# Design review: a minibinder against a Phaeodactylibacter transposase family protein

The binder covers a largely hydrophobic surface on a transposase family protein from Phaeodactylibacter sp. Leucine and phenylalanine side chains from the target's N-terminal helix, a loop and a later helix form the middle of the patch, with strand residues to one side and polar groups around the rim. The 89-residue minibinder lays its second and third helices across it.

Target sequence: MRTEHFFAQLLQLEKPYSVSSVKYDQGPKGQIMSVAVEIEIEKDYRPPTEPGVKVSRHDVEKRAWRHLDLFQYPCYLHCAVPKFKYDDGHKQWYKTMEVPWARAQSGFTLLFEHLVMSLLEVHGCPAQVAQSIKEYPQRV

Starting binder sequence: QNPRVRIIRRLGRRFRKVIRRAARRRAAGDKEGEEEDIEELFDLLDQTAKELFAFLKEGPKEGVPEAIMIFQEVLSELFLFLLEEEKNQ

The predicted pose of the binder on its target:
């Protein structure tokens, strides 16, 4: 799908990440309300480890991040982010994979956060920034 | 002014020229010409994204707000162009 390629390129996604689908949340009359980009991580992917450390998939956490709006359409990224189990033969520990498009523990992509910070530099006032952000999502 | 902002502005201007031509070619039924333009638009998107992400890695700098806004405009225009294609299938 061309739209899947579009999102993969704008995010500069590389192995092990890929766009698996682009879905549209629709209102009662079929109008598009938002865009949901599903990002997939290769099932066989394992992070690099030190010699003697085994790594396996332990669990996944489904997460979502708000991305830059596409004119009137809010855009969200979705990914089932794996948690890896590490084992060196003596102890076990766990680590959730960090994604390249967002900071740990953030619900916003890096680009969205940079936009907000950039607007704060221009306005210098959180109220004016909040108003500017609200101007992006417009109903059709 | 920061050289990356200049590059991103140039990419944005080229992008606008190419997407307008693609729209005219679509309206005229020039499928081969439209397809060539779409390929260039994806190349321009790739170049613009690379420049922007490199700019962001340099840390806070003058011109970042403008660069992000140009990128967002490029994304929005291309997305709508591709969305219309999907609706016609």

All structures and binding outcomes here are computational estimates, and none has been measured. Each round makes its substitutions in the baseline, the best design up to that point.

## Round 1: Phe42 to Tyr

The Phe42 to Tyr variant is predicted to bind far worse than the starting design and is dropped. Phe42, on binder helix 2, rests against target His5, Phe6 and Gln9. Tyrosine adds only a hydroxyl, which may be hard to accommodate there, but the variant yields no reliable model of the complex to confirm this.

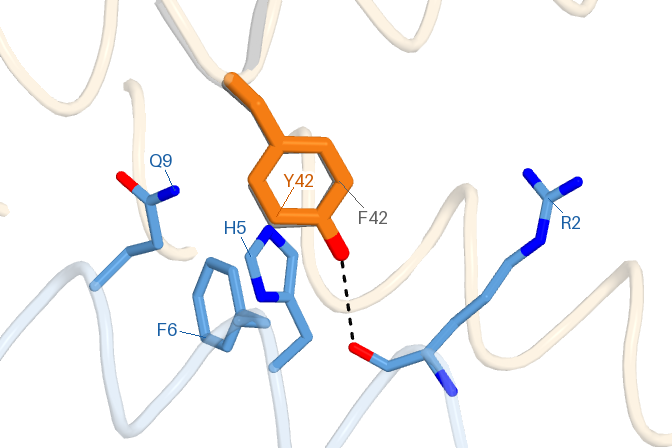
Phe42 to Tyr beside target Arg2, His5, Phe6 and Gln9, with the old side chain in gray, the new one in orange and target residues in blue. Dashes in these pictures mark polar contacts in a single prediction; only those that persist from model to model count as bonds in the text.

## Round 2: Phe42 to Ile

Incorporating Phe42 to Ile is expected to reduce affinity sharply, so the baseline stands. Isoleucine keeps the position hydrophobic but replaces a flat ring with a shorter, branched chain, and again the binder cannot be placed with confidence. In the starting design, hydrophobicity alone seems insufficient opposite target His5 and Phe6.

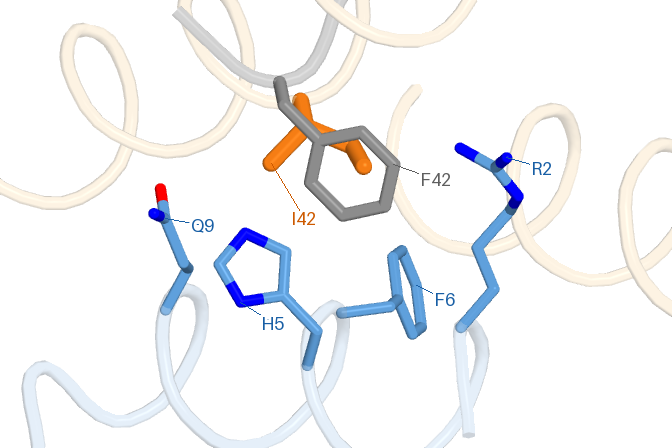
Phe42 to Ile beside target Arg2, His5, Phe6 and Gln9.

## Round 3: Phe71 to Tyr

Carrying Phe71 to Tyr, the binder is predicted to attach less firmly, and the substitution is set aside. This helix 3 ring trades target Leu10 and Leu111 for Leu115. Helix 2 gains some contacts, but its Asp46 and Ala49 lose target Gln12. A hydroxyl among leucines plausibly forces the interface to readjust.

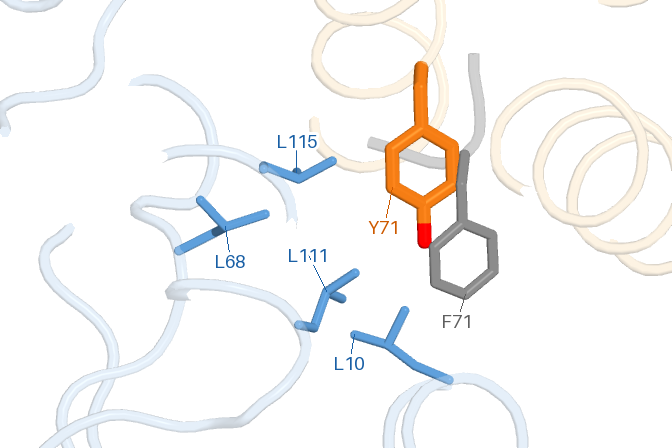
Binder Phe71 to Tyr among target Leu10, Leu68, Leu111 and Leu115.

## Round 4: Val64 to Arg and Leu78 to Thr

Checked in silico, Val64 to Arg with Leu78 to Thr looks like a downgrade, and neither is kept. Both lie on helix 3. Position 64 only grazes target Ser118 with either side chain, while Thr78 retains leucine's contact with target Phe6. Binder Leu52 also loses target Leu111. Small, polar threonine may cover the Phe6 ring less well, though either substitution could be responsible.

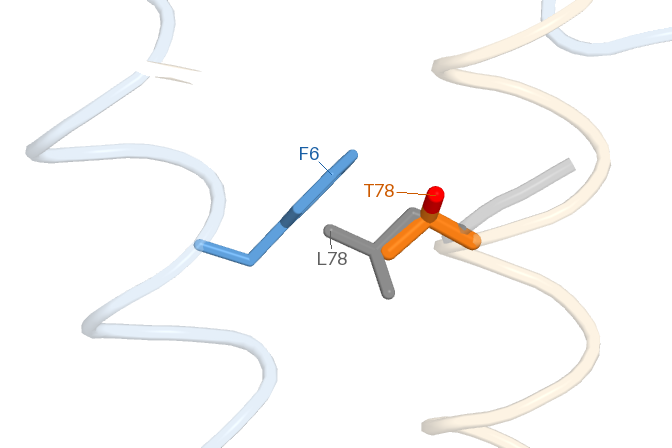
Leu78 to Thr next to target Phe6.

## Round 5: Asp46 to Gly and Pro65 to Leu

With Asp46 to Gly and Pro65 to Leu in place, the target is predicted to be engaged better than by the baseline, and both are carried forward. Gly46, on helix 2, gives up a hydrogen bond to target Gln12. On helix 3, Leu65 keeps proline's contact with target Ser118 and extends to Leu119. Binder Phe71 gains target Leu68, and the Phe42 backbone gains a hydrogen bond to target Gln9. Wider hydrophobic coverage is a plausible cause, but the gain belongs to the pair.

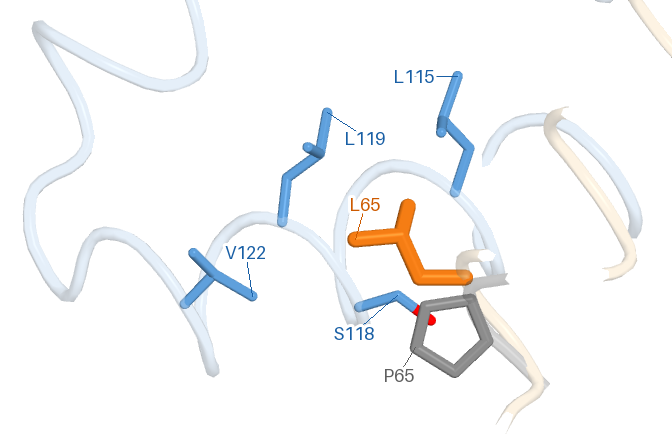
Pro65 to Leu beside target Leu115, Ser118, Leu119 and Val122.

## Round 6: Met69 to Gln and Phe71 to Tyr

The computed effect of Met69 to Gln with Phe71 to Tyr is strongly unfavorable, so the new baseline holds. Position 69 has no lasting target contact in either form. Tyr71 stays against target Leu68 and Leu111 and hydrogen-bonds to the Leu10 backbone. That bond may not repay the cost of burying a hydroxyl, in keeping with round 3, although Gln69 could contribute indirectly.

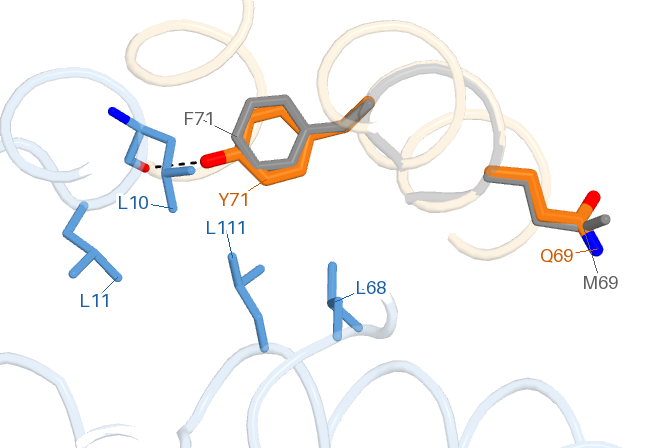
Binder Phe71 to Tyr and Met69 to Gln, with target Leu10, Leu11, Leu68 and Leu111.

## Round 7: Gln72 to Gly and Phe79 to His

The variant combining Gln72 to Gly and Phe79 to His is dropped, with far weaker predicted binding. On helix 3, Gly72 forfeits a hydrogen bond to the target Asp69 backbone. Phe79 fills a pocket of target Phe6, Phe7, Tyr24, Val35, Leu70 and Tyr73. Histidine keeps Phe6 and Tyr24, hydrogen-bonding to the latter, and reaches target Phe71, but loses the rest. Both the lost backbone bond and the underfilled pocket may matter.

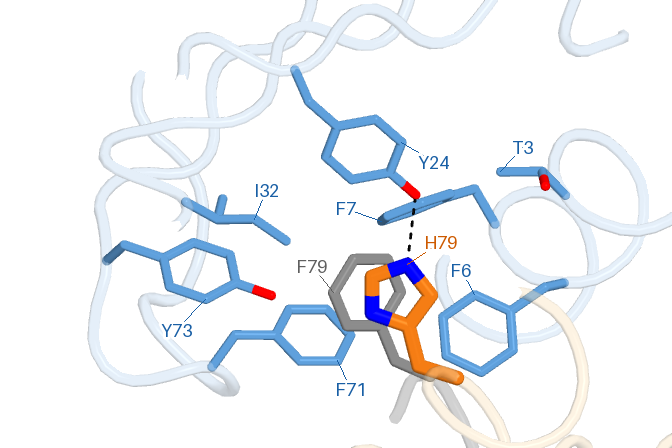
Phe79 to His among target residues including Phe6, Phe7, Tyr24, Phe71 and Tyr73.

## Round 8: Phe79 to Met and Glu85 to Ser

Introducing Phe79 to Met and Glu85 to Ser greatly lowers the expected affinity, and the baseline stays. No dependable bound arrangement emerges, so any explanation rests on the old contacts. Flexible methionine may fit the aromatic pocket less well than a ring, and serine cannot reproduce the salt bridge from Glu85, late in helix 3, to target Arg2.

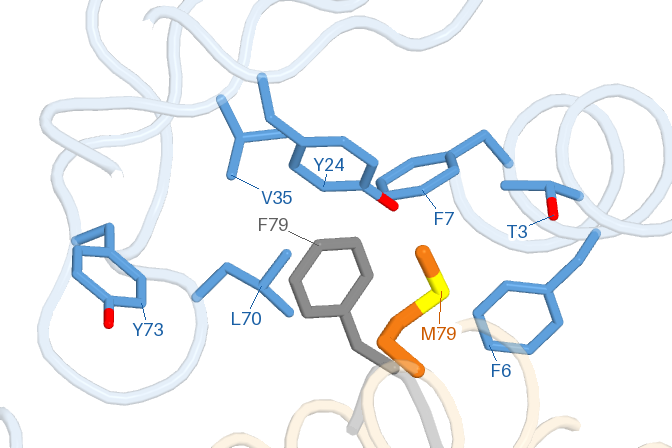
Phe79 to Met among target residues including Phe6, Phe7, Tyr24, Val35, Leu70 and Tyr73.

## Round 9: Phe53 to Arg and Glu85 to His

Bearing Phe53 to Arg and Glu85 to His, the binder is modelled as attaching far less firmly, and neither is retained. Phe53, on helix 2, lies against target Leu11, Gln12 and Leu111, whereas arginine merely brushes Gln12. His85 loses the salt bridge to target Arg2 and finds no stable replacement. Hydrophobic contact and charge pairing disappear together, so their costs cannot be separated.

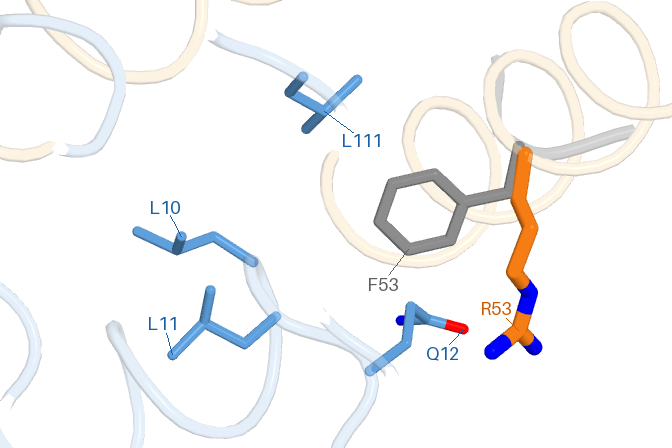
Phe53 to Arg beside target Leu10, Leu11, Gln12 and Leu111.

## Round 10: Leu65 to Pro and Leu80 to Glu

In silico, Leu65 to Pro with Leu80 to Glu looks like a large downgrade and is discarded. The restored proline touches target Ser118 but not Leu119, and binder Phe71 loses target Leu68. Further along helix 3, Glu80 stays against target Phe71 and adds a hydrogen bond to target Tyr73. The result fits a benefit from Leu65, but a carboxylate against an aromatic ring could also be costly.

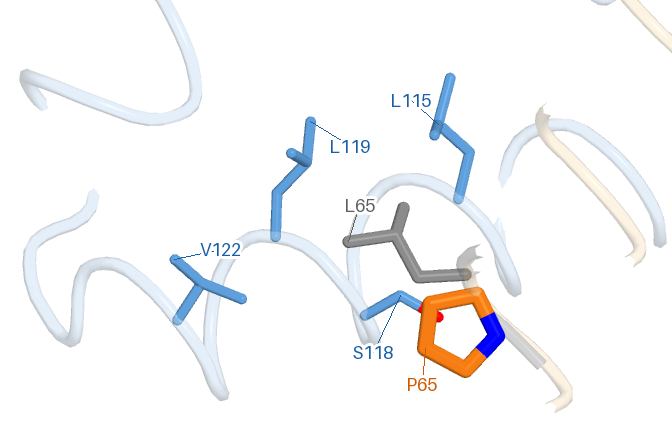
Leu65 to Pro beside target Leu115, Ser118, Leu119 and Val122.

## Round 11: Leu52 to Pro and Leu75 to Val

With Leu52 to Pro and Leu75 to Val, predicted engagement about matches the baseline, which is retained. Pro52 still meets target Leu111, and Val75, on helix 3, keeps target Phe6 and Leu10 but loses Leu70. New contacts from binder Leu56 and Leu65 may offset losses at Ile68 and Phe71. Proline usually strains a helix, so its tolerance in helix 2 deserves caution.

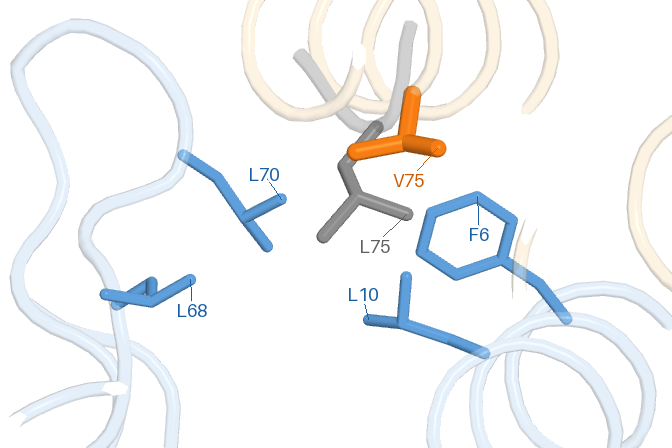
Leu75 to Val among target Phe6, Leu10, Leu68 and Leu70.

## Round 12: Leu56 to Phe and Leu82 to Ala

Leu56 to Phe with Leu82 to Ala has a strongly unfavorable predicted effect on binding, and both are left behind. In the baseline, Leu56 on helix 2 meets target His114, and Leu82 on helix 3 covers target Arg2 and Phe6. The variant's placement is uncertain, so crowding at 56 and a gap at 82 remain only possibilities.

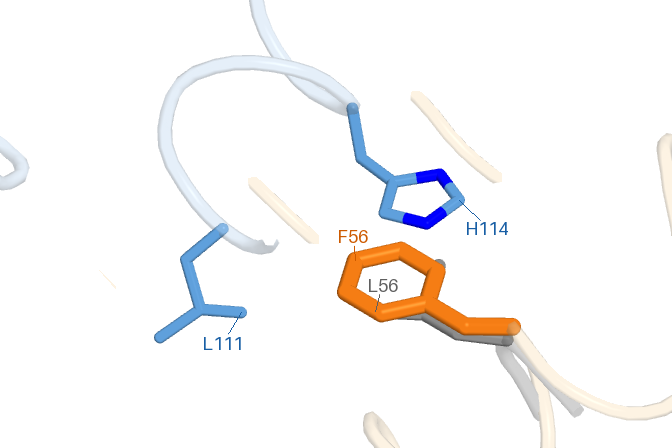
Leu56 to Phe beside target Leu111 and His114.

## Round 13: Glu35 to Trp and Leu65 to Trp

The Glu35 to Trp, Leu65 to Trp variant is computed to bind far worse and is dropped. Tryptophan cannot form the salt bridge that links Glu35 on helix 2 to target Arg2, and at 65 it may be too bulky beside target Ser118 and Leu119. No trustworthy complex is available to distinguish these explanations.

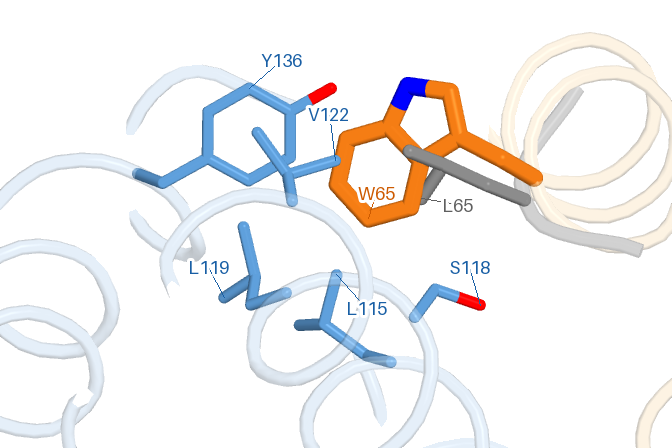
Leu65 to Trp with target Leu115, Ser118, Leu119, Val122 and Tyr136.

## Round 14: Phe71 to Trp and Ser76 to Leu

Incorporating Phe71 to Trp and Ser76 to Leu is predicted to cut affinity steeply, leaving the baseline unchanged. Trp71 keeps target Leu10 but loses Leu68 and Leu111. Leu76, also on helix 3, still touches target Phe71 but lacks serine's hydrogen bond to its backbone. Binder Leu45 and Leu52 lose contacts while Lys57 and Lys61 gain them, suggesting that the added bulk shifts the binder.

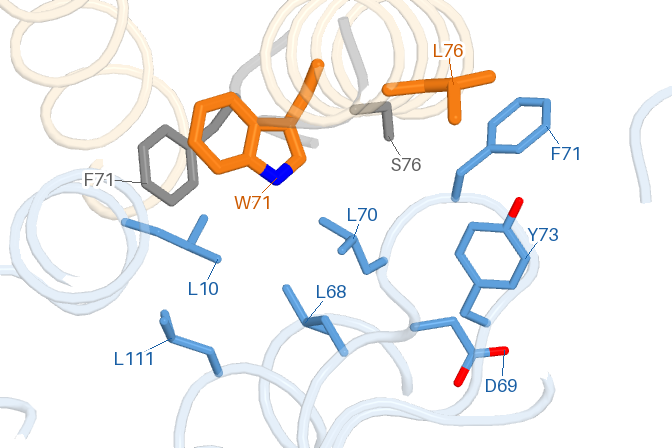
Binder Phe71 to Trp and Ser76 to Leu, with target Leu10, Leu68 through Phe71, Tyr73 and Leu111.

## Round 15: Leu75 to Gly

Carrying Leu75 to Gly, the binder is expected to attach more firmly, and this becomes the baseline. Leucine sits against target Phe6, Leu10 and Leu70, which glycine scarcely reaches. Binder Ser76 gains target Leu70, while binder Phe53 and Phe71 lose target Leu111 and Leu68, respectively. These contacts do not explain the improvement. Removing the side chain might let helix 3 settle more comfortably, although the smaller trim to valine, paired with Pro52, brings no gain.

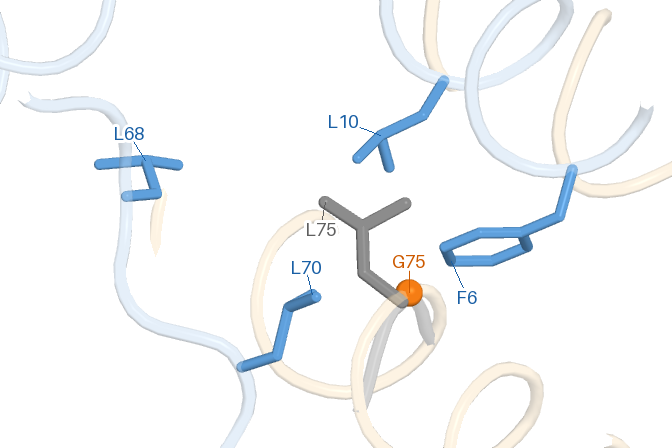
Leu75 to Gly among target Phe6, Leu10, Leu68 and Leu70.

## Round 16: Glu77 to Gln

Checked computationally, Glu77 to Gln looks like a wash and is not adopted. Either side chain leans from helix 3 onto target Phe71. They are nearly the same shape, so the negative charge appears to matter little here.

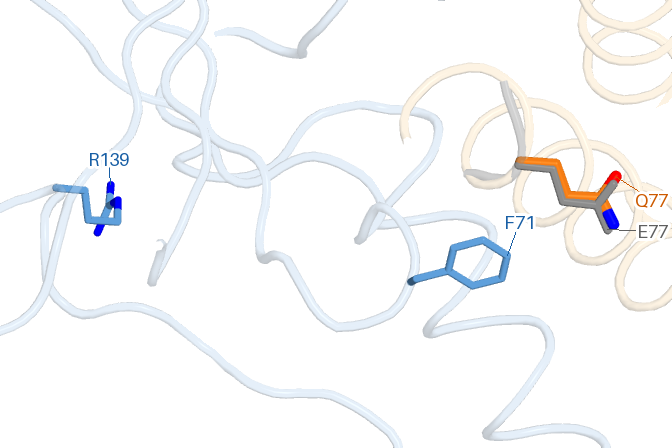
Glu77 to Gln near target Phe71 and Arg139.

## Round 17: Phe42 to Ile and Lys61 to Arg

With Phe42 to Ile and Lys61 to Arg in place, modelled binding is about as good as in the baseline, which stands. Ile42 touches target His5 and Gln9 but loses Arg2 and Phe6. In a binder loop, Lys61 has no persistent target partner, whereas arginine hydrogen-bonds to target Ser118 and forms a salt bridge with Glu121. These links may offset the isoleucine penalty of round 2, though the baseline has also changed since then.

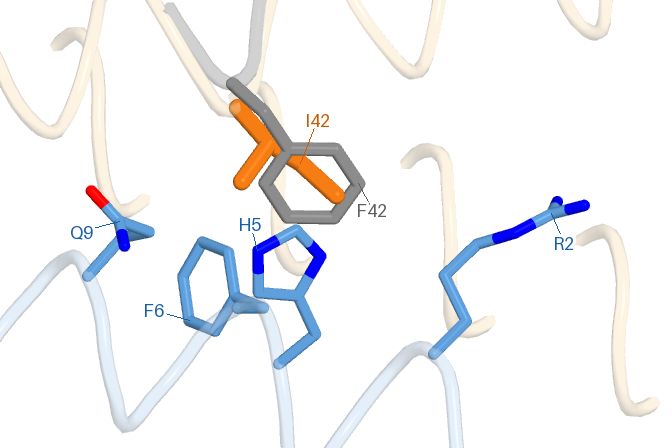
Phe42 to Ile with target Arg2, His5, Phe6 and Gln9.

## Round 18: Glu35 to Asp

The predicted effect of Glu35 to Asp on binding is essentially null, so glutamate stays. The shorter aspartate still forms the salt bridge with target Arg2, suggesting that the flexible arginine can meet either acid.

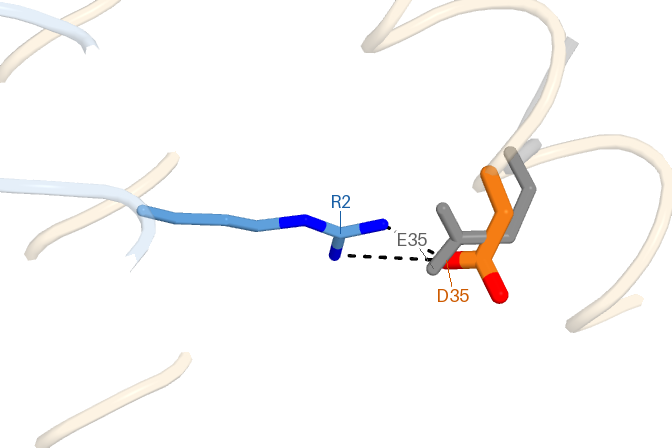
Glu35 to Asp next to target Arg2.

## The best design

The best design is the round 15 baseline, carrying Asp46 to Gly, Pro65 to Leu and Leu75 to Gly. It is predicted to bind far better than the starting design, and its interface is modelled with confidence.

Final binder sequence: QNPRVRIIRRLGRRFRKVIRRAARRRAAGDKEGEEEDIEELFDLLGQTAKELFAFLKEGPKEGVLEAIMIFQEVGSELFLFLLEEEKNQ

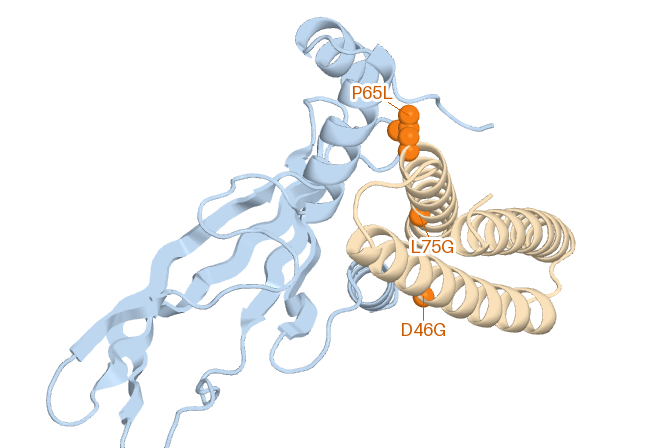
The whole final complex, with the target in pale blue, the binder in pale orange and side chains that differ from the start as orange spheres.

## What this target wants from a binder

The predictions favor a hydrophobic face with closely fitted side chains. Binder position 71 prefers phenylalanine against target Leu10 and Leu111, since tyrosine is worse alone and tryptophan fares badly in a pair. Phe42 suits the target's N-terminal helix, with isoleucine breaking even only alongside Arg61 in a later baseline. Paired substitutions also point, less directly, to Phe79 in the aromatic pocket, Phe53 by target Gln12, Leu65 against target Leu119, and leucines at 56, 78, 80 and 82. More bulk is not always favored, as glycine outperforms leucine at 75 and is part of the improved pair at 46.

Around that face, the favored designs keep acids at 35 and 85 for target Arg2, with either acid serving at 35, and keep Gln72 and Ser76 for hydrogen bonds to the target's loop backbone. Position 77 appears not to need its charge. The predictions argue against tyrosine at 42 or 71 and, on the evidence of pairs, against polar replacements in the hydrophobic face, tryptophan at 35, 65 or 71, and loss of the polar links to target Arg2, Asp69 and Phe71.